# Side-chain edits to a minibinder against cyanobacterial GrpE

The starting design was an 86-residue minibinder that laid its first and fourth helices against a largely helical surface of the protein GrpE from Cyanophyceae. All structures and binding effects described here were predicted by computation, not measured.

Target sequence: MTRSPRELATQKIQLRKQQEALLKDLLPIVDALDRAADHWQQAQATHTAPTPSQPQGWWQRWLQWLGLGRPQGTNSEATTLETVVTSAHDGIAMIRESMLTVLDQHQVVPLPVLGQPFDPNHMHALGQQPDPSVPPNTVVQEVVRGYRWQDRTLREAQVIVAVAPTEQP

Starting binder: GGGDIEEFRRRLKEELIEIFEKLFLFFNPDLFIDFRRAFRSNDPDDLDDFLRRLYNFYADNKDDFLREFYEILAELIEQLFRVLNQ

Backbone model:
């Protein structure tokens, strides 16, 4: 039984839609990694950690495998909060970069939007913000990262765009 | 056929799961073994067993950073399992 050219084309379109849907379903996972990376980077930068608690359990074992947080009994230089935060940041960053690499191997890449003119073909404007430092309709904030798959938009970016300040003194 | 999408899913699953296997081998060999079982079986009960052990692991740690890290990681793993196995 030989399928017609139309039937083969329909099957190819359906396969492509299934692949697109699967790749798109991974994007919320990358979004969560983006938020986690920002969270741990902010904690690293501030040094204002929560009230100190004693290092315990799996974190100590992980640092021991790295050779970084090995306890020394009367240790005056026990695993510091800074070391713990840096290690968590590195772990999250490794997962995030590795996932982005796998996605890139499948031709899924982030859309660069910050500082660009608004483009409704791959961006959705969530709101406007007065900003005299840039031209109107310039993207000033990326709220949700957009992605391209091959030559098409996999998910639109969600952005805030600049508007001219309109009030006169 | 469905074989093409299933091969694509299988390949993607192997690539993504390898990231977490390396992470868990790095973090905790016991969790690495449990993680591999959960994803190789495709059984939601094995995933639940893994997540329960992960939760118990961080429940013994009263450090807010360690608990938050485990919660983030558990959520990511659950989402990954849902996407790749269901």
């Amino acid at each position: 039984m030989t399928r017609s050219p139309r039937e083969l084309a329909t099957q190819k379109i359906q396969l492509r839609k299934q692949q697109e849907a699967l790749l798109k379903d991974l994007l919320p996972i990358v979004d969560a990694l983006d938020r986690a990376a920002d969270h741990w980077q902010q904690a690293q930068a501030t040094h204002t950690a929560p009230t100190p608690s004693q290092p315990q359990g799996w974190w100590q074992r992980w640092l021991q495998w790295l050779g970084l947080g090995r306890p020394q009994g009367t240790n005056s230089e026990a695993t510091t909060l800074e070391t713990v935060v840096t290690s968590a940041h590195d772990g999250i960053a490794m997962i995030r970069e590795s996932m982005l690499t796998v996605l890139d191997q499948h031709q899924v890449v982030p859309l660069p939007v910050l500082g660009q003119p608004f483009d409704p073909n791959h961006m959705h404007a969530l709101g406007q913000q007065p900003d005299p430092s840039v031209p109107p309709n310039t993207v000033v904030q990326e709220v949700v990262r957009g992605y391209r798959w091959q030559d098409r938009t996999l998910r639109e970016a969600q952005v805030i765009v600049a508007v001219a300040p309109t009030e006169q003194p | 056929g469905g074989g093409d999408i299933e091969e694509f899913r299988r390949r993607l699953k192997e690539e993504l799961i390898e990231i977490f296997e390396k992470l868990f081998l790095f973090f905790n060999p016991d969790l690495f073994i449990d993680f591999r079982r959960a994803f190789r079986s495709n059984d939601p009960d094995d995933l639940d067993d893994f997540l329960r052990r992960l939760y118990n692991f961080y429940a013994d740690n009263k450090d807010d950073f360690l608990r938050e890290f485990y919660e983030i990681l558990a959520e990511l793993i659950e989402q990954l399992f849902r996407v790749l196995n269901q």

Binder helix 1 ran from target L15, Q19 and L22 to target V102, M99 and I95. Helix 4 covered target I29, L33, H39, W40 and I92. Contacts were mostly nonpolar, with hydrogen bonds from binder E15 to target H106 and binder E68 to target H39. Each variant was made from the running best, and edit positions always refer to the binder.

## 1. Positions 23 and 65

Changing L to F at position 23 and F to E at position 65 was favored by the calculation, and both edits were kept. Binder L23 had only grazed target M94 and I95, whereas F23 rested against G91 and I95. Glycine lacks a side chain, so it plausibly left room for the ring. Binder E65 largely gave up the packing of F65 against target W40, L81 and V85. The binder also shifted, and neither edit could be credited alone.

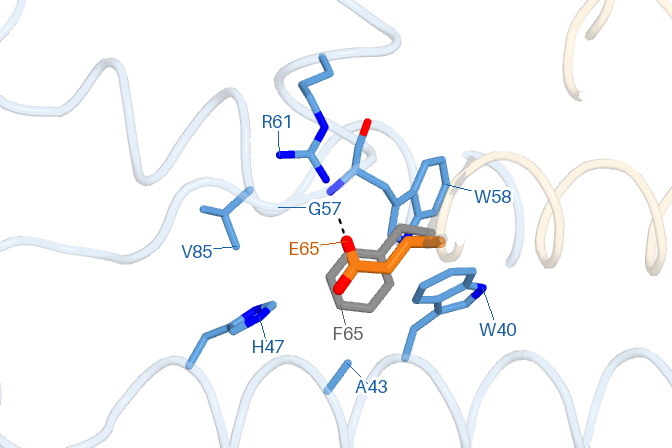
F to E at position 65 near target W40, W58 and V85, with the old side chain gray, the new one orange and target residues blue. Each close-up shows one of several predicted models, with close polar atoms joined by dashes; the description keeps to bonds found in a majority of the models.

## 2. Positions 5, 61 and 68

This variant combined I to F at position 5, N to Q at position 61 and E to Y at position 68. The calculation favored it, making it the running best. In a shifted pose, binder F5 retained target Q18 and Q19 and exchanged L15 for L22. Binder Y68 traded a hydrogen bond to target H39 for packing across A36, H39 and W40. Broader aromatic coverage may have helped at either site; loop position 61 had no lasting contact.

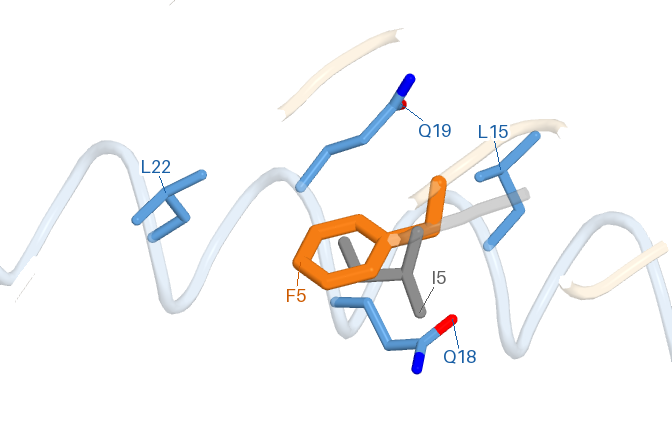
I to F at position 5, with target L15, Q18, Q19 and L22.

## 3. Positions 4 and 5

D to I at position 4 with F to R at position 5 was disfavored. Position 4 touched target L15 either way, but binder R5 lay against target L15 and Q18, abandoning Q19 and L22. A flexible, charged side chain probably replaced the ring poorly beside that leucine.

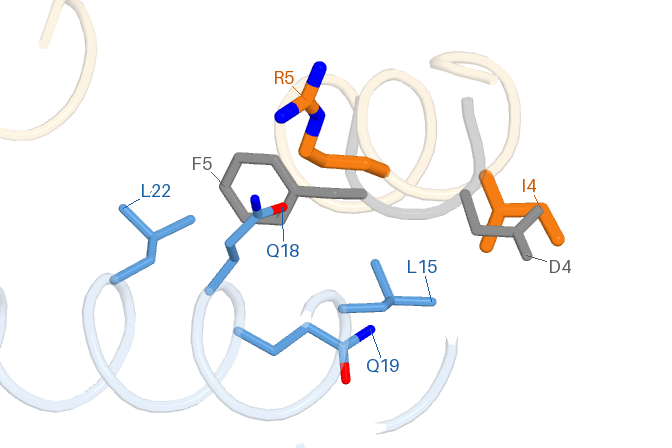
D to I at position 4 and F to R at position 5, with target L15, Q18, Q19 and L22.

## 4. Positions 28 and 76

The calculation was indifferent to N to F at position 28 with L to A at position 76. Loop position 28 stayed off the target. Alanine scarcely reached target I29 and L33, which leucine had covered. New contacts may have compensated: binder I72 met target A32, and binder Q79 hydrogen-bonded to the target I29 backbone.

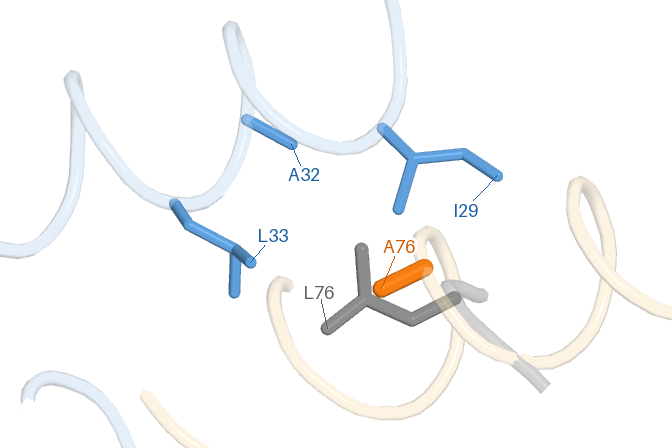
L to A at position 76, with target I29, A32 and L33.

## 5. Positions 5, 20 and 58

Together, F to N at position 5, F to W at position 20 and Y to L at position 58 were disfavored. Binder N5 hydrogen-bonded to target Q18 and touched L15 but, like arginine, lost Q19 and L22, again suggesting that the ring mattered. Binder W20 added target M99 to I95, while position 58 made no stable contact. Elsewhere, binder E65 lost a hydrogen bond to target H39 present in the running best.

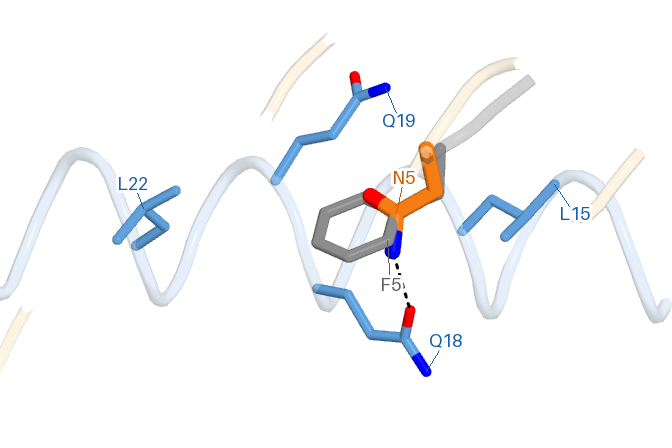
F to N at position 5, with target L15, Q18, Q19 and L22.

## 6. Positions 27 and 69

Changing F to Y at positions 27 and 69 made little difference. Binder Y27 brushed target W58, R61 and W65, where F27 had no firm contact. Binder Y69 kept target A88 and I92 and swapped W40 for H89, so the added hydroxyls appeared tolerable.

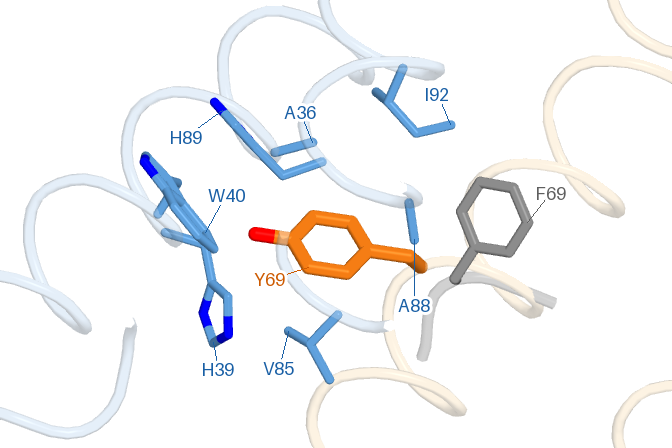
F to Y at position 69, with target W40, A88, H89 and I92.

## 7. Positions 30, 60 and 62

D to E at position 30, D to R at position 60 and K to G at position 62 were jointly neither favored nor disfavored. None engaged the target before or after, which probably explains why the altered charges mattered little.

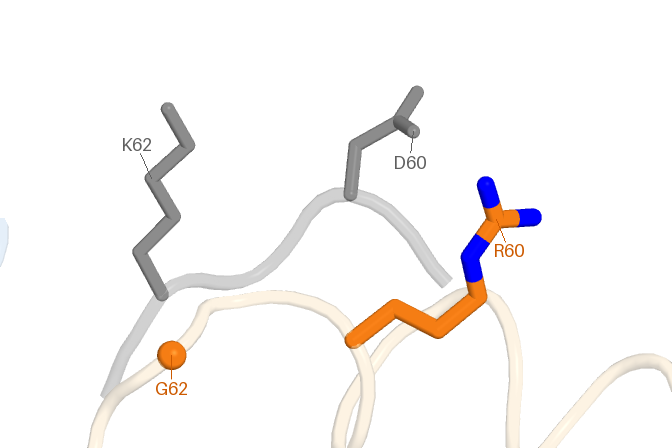
D to R at position 60 and K to G at position 62, with no target residue near enough to draw.

## 8. Positions 15, 27 and 66

A variant with E to G at position 15, F to Y at position 27 and L to F at position 66 came out about level with the running best. Binder G15 lost the hydrogen bond to target H106 and most contact with V102. Binder F66 only skimmed target V84, whereas leucine had met W65 and V84. Position 27 remained free. Binder F8 gained target H106, but the contacts did not clearly explain why the losses were tolerated.

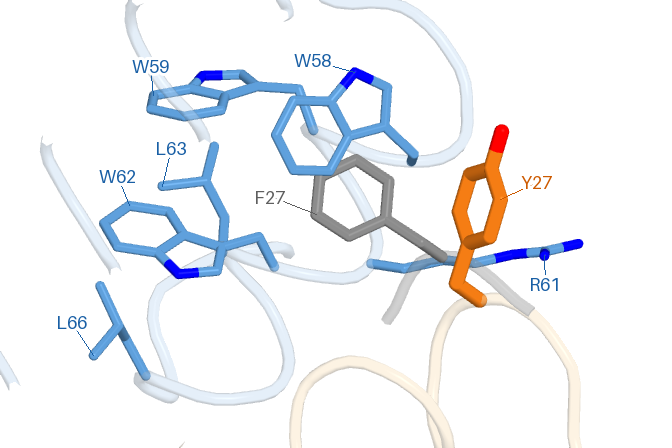
F to Y at position 27, with target W58, R61 and W62.

## 9. Positions 9 and 65

R to F at position 9 with E to I at position 65 left the prediction essentially unchanged. Both side chains at position 9 leaned on target L22. Binder I65 lost the hydrogen bond to target H39 but kept W40 and gained V85, perhaps an even exchange of polar for nonpolar contact.

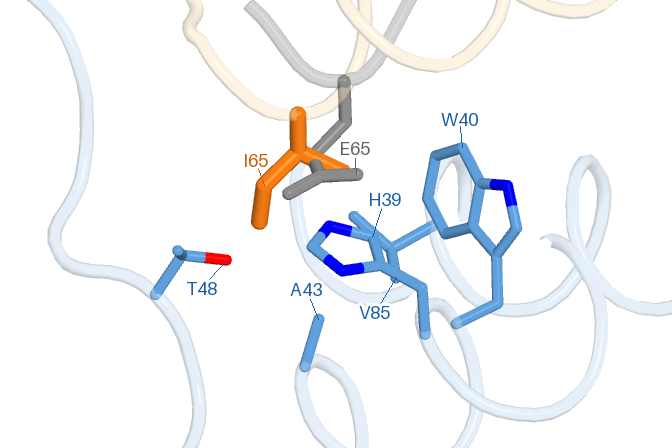
E to I at position 65, with target H39, W40 and V85.

## 10. Positions 19, 27 and 83

The edits were I to Q at position 19, F to L at position 27 and V to W at position 83. The calculation strongly disfavored them. Binder Q19 kept target I95 but lost S98 and M99, bringing an amide to a mostly nonpolar patch. Binder L27 gained target V84. Binder W83 extended beyond target D25 and L26 to I29 and L22, hydrogen-bonding to the latter's backbone. Its bulk may have contributed to the shift in pose, in which helix 1 lost contacts with target L15, Q18 and Q19.

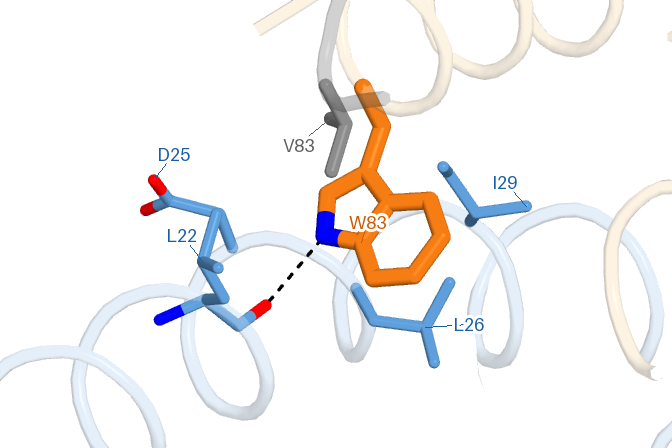
V to W at position 83, with target L22, D25, L26 and I29.

## 11. Positions 57 and 65

F to L at position 57 with E to Q at position 65 was roughly neutral. Position 57 stayed outside the interface. Binder Q65 preserved the hydrogen bond to target H39 and contact with W40, and added V85, suggesting that the negative charge was dispensable.

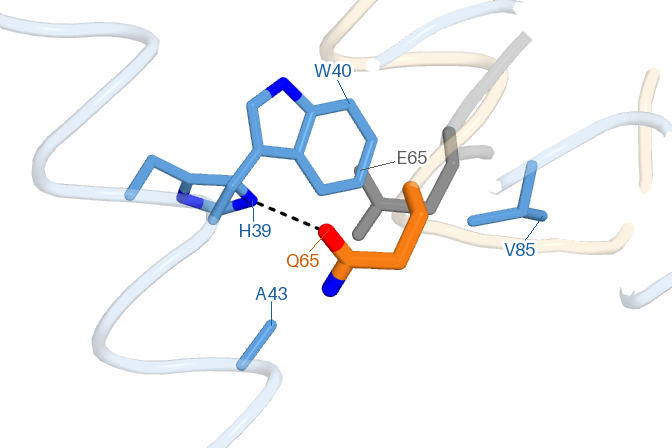
E to Q at position 65, with target H39, W40 and V85.

## 12. Positions 8, 66 and 68

Combining F to T at position 8, L to Y at position 66 and Y to L at position 68 was disfavored by the calculation. Binder F8 had nestled against target Q19, L22 and L23; the small threonine merely grazed Q19 and H106. Binder Y66 lost target W65, binder L68 lost target A36, and the pose moved. Reduced nonpolar coverage was a likely cause.

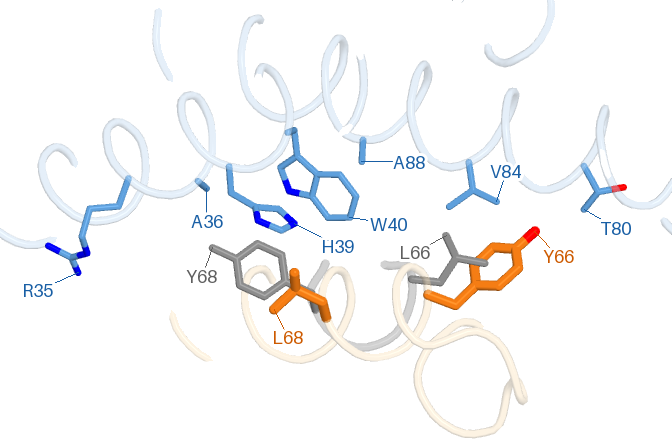
L to Y at position 66 and Y to L at position 68, with target A36, H39, W40 and V84.

## 13. Positions 15 and 27

With E to G at position 15 and F to W at position 27, the calculation showed no clear preference. Binder W27 gained only a glancing contact with target L66. Position 15 again lost its hydrogen bond to target H106 while binder F8 met that histidine, suggesting the bond was replaceable.

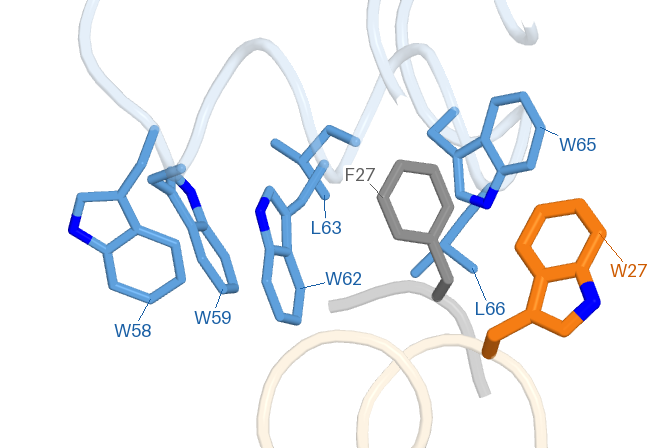
F to W at position 27, with target W62, W65 and L66.

## 14. Positions 8 and 12

F to L at position 8 with L to K at position 12 was heavily disfavored. Binder L8 kept only target L22, losing Q19 and L23. Binder K12 gained a hydrogen bond to target H106 but lost L26. The pose shifted, and other helix 1 contacts with target L15, L22 and V102 fell away. Removing a ring and placing a charge among leucines probably disrupted this hydrophobic cluster.

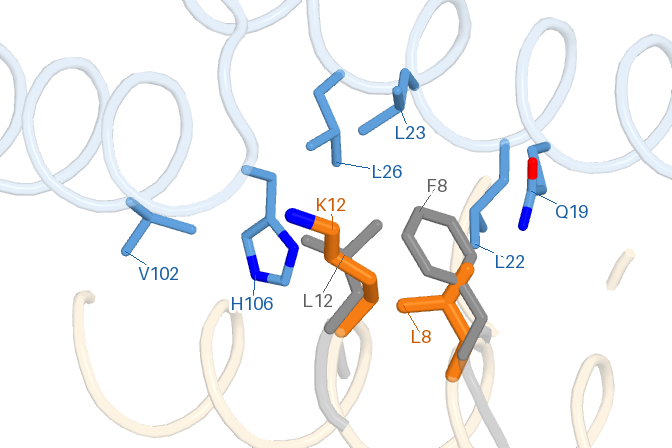
F to L at position 8 and L to K at position 12, with target L22, L23, L26 and H106.

## 15. Positions 19, 58 and 66

This variant carried I to L at position 19, Y to I at position 58 and L to E at position 66, and the calculation disfavored it. As the pose moved, binder L19 lost target M99, and binder E66 left target W65 and V84 for W58. Altered shape at position 19 or charge at position 66 could have been responsible. Position 58 made no stable contact, though it might have affected the binder's fold.

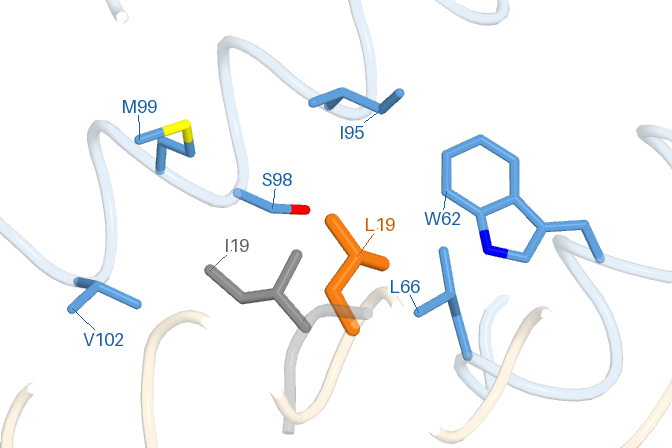
I to L at position 19, with target I95, S98 and M99.

## 16. Positions 26 and 73

F to R at position 26 with L to F at position 73 roughly matched the running best. Position 26 stayed clear of the target. Binder F73 settled against target I92 and I95, where leucine had hardly reached I95. The contacts did not explain why this extra packing brought no advantage.

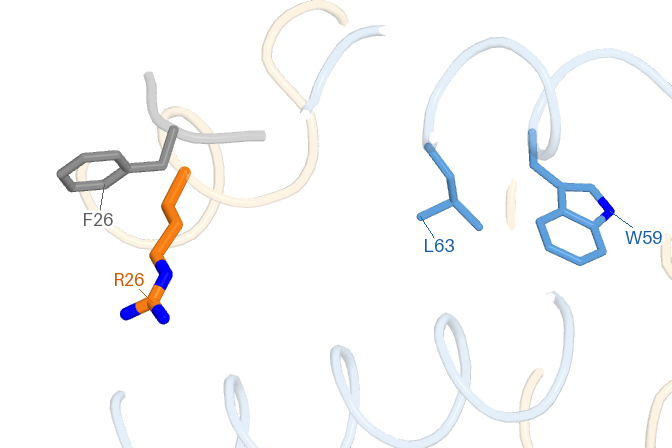
F to R at position 26, with target W59 and L63.

## The final design and what the predictions favor

Variant 2 was the overall best, strongly favored over the start and with a confidently predicted interface. It carried binder F5, F23, Q61, E65 and Y68; no later edit was kept.

Final binder: GGGDFEEFRRRLKEELIEIFEKFFLFFNPDLFIDFRRAFRSNDPDDLDDFLRRLYNFYADQKDDELRYFYEILAELIEQLFRVLNQ

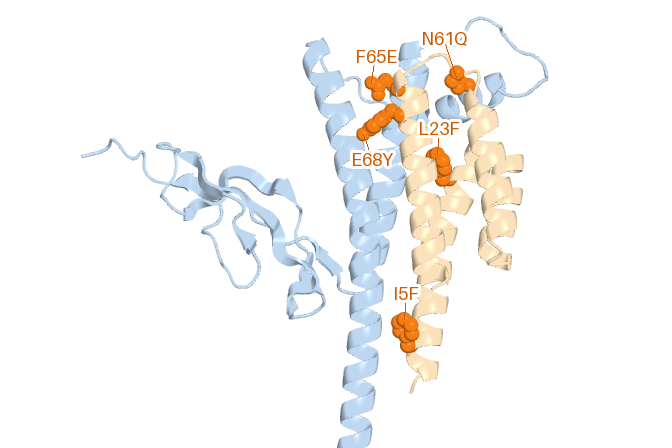
The final complex, with the target pale blue, the binder pale orange and side chains that differ from the start as orange spheres.

The predictions favor a continuous hydrophobic face on binder helix 1: phenylalanines at positions 5 and 8 against target Q19 and L22, leucine at 12 against target L26, isoleucine at 19 reaching target M99, and phenylalanine at 23 over target G91. On helix 4, they favor tyrosine at 68 beside target H39 and W40, and a nonpolar residue at 66 near target V84. Because edits came in groups, these assignments are inferences.

Binder positions 9, 15, 27, 65, 69, 73 and 76 tolerated alternatives. The predictions argue against polar or charged residues at positions 5, 8, 12, 19 and 66, and possibly against bulk at 83. Variants that gained a hydrogen bond while losing hydrophobic packing on helix 1 were still disfavored.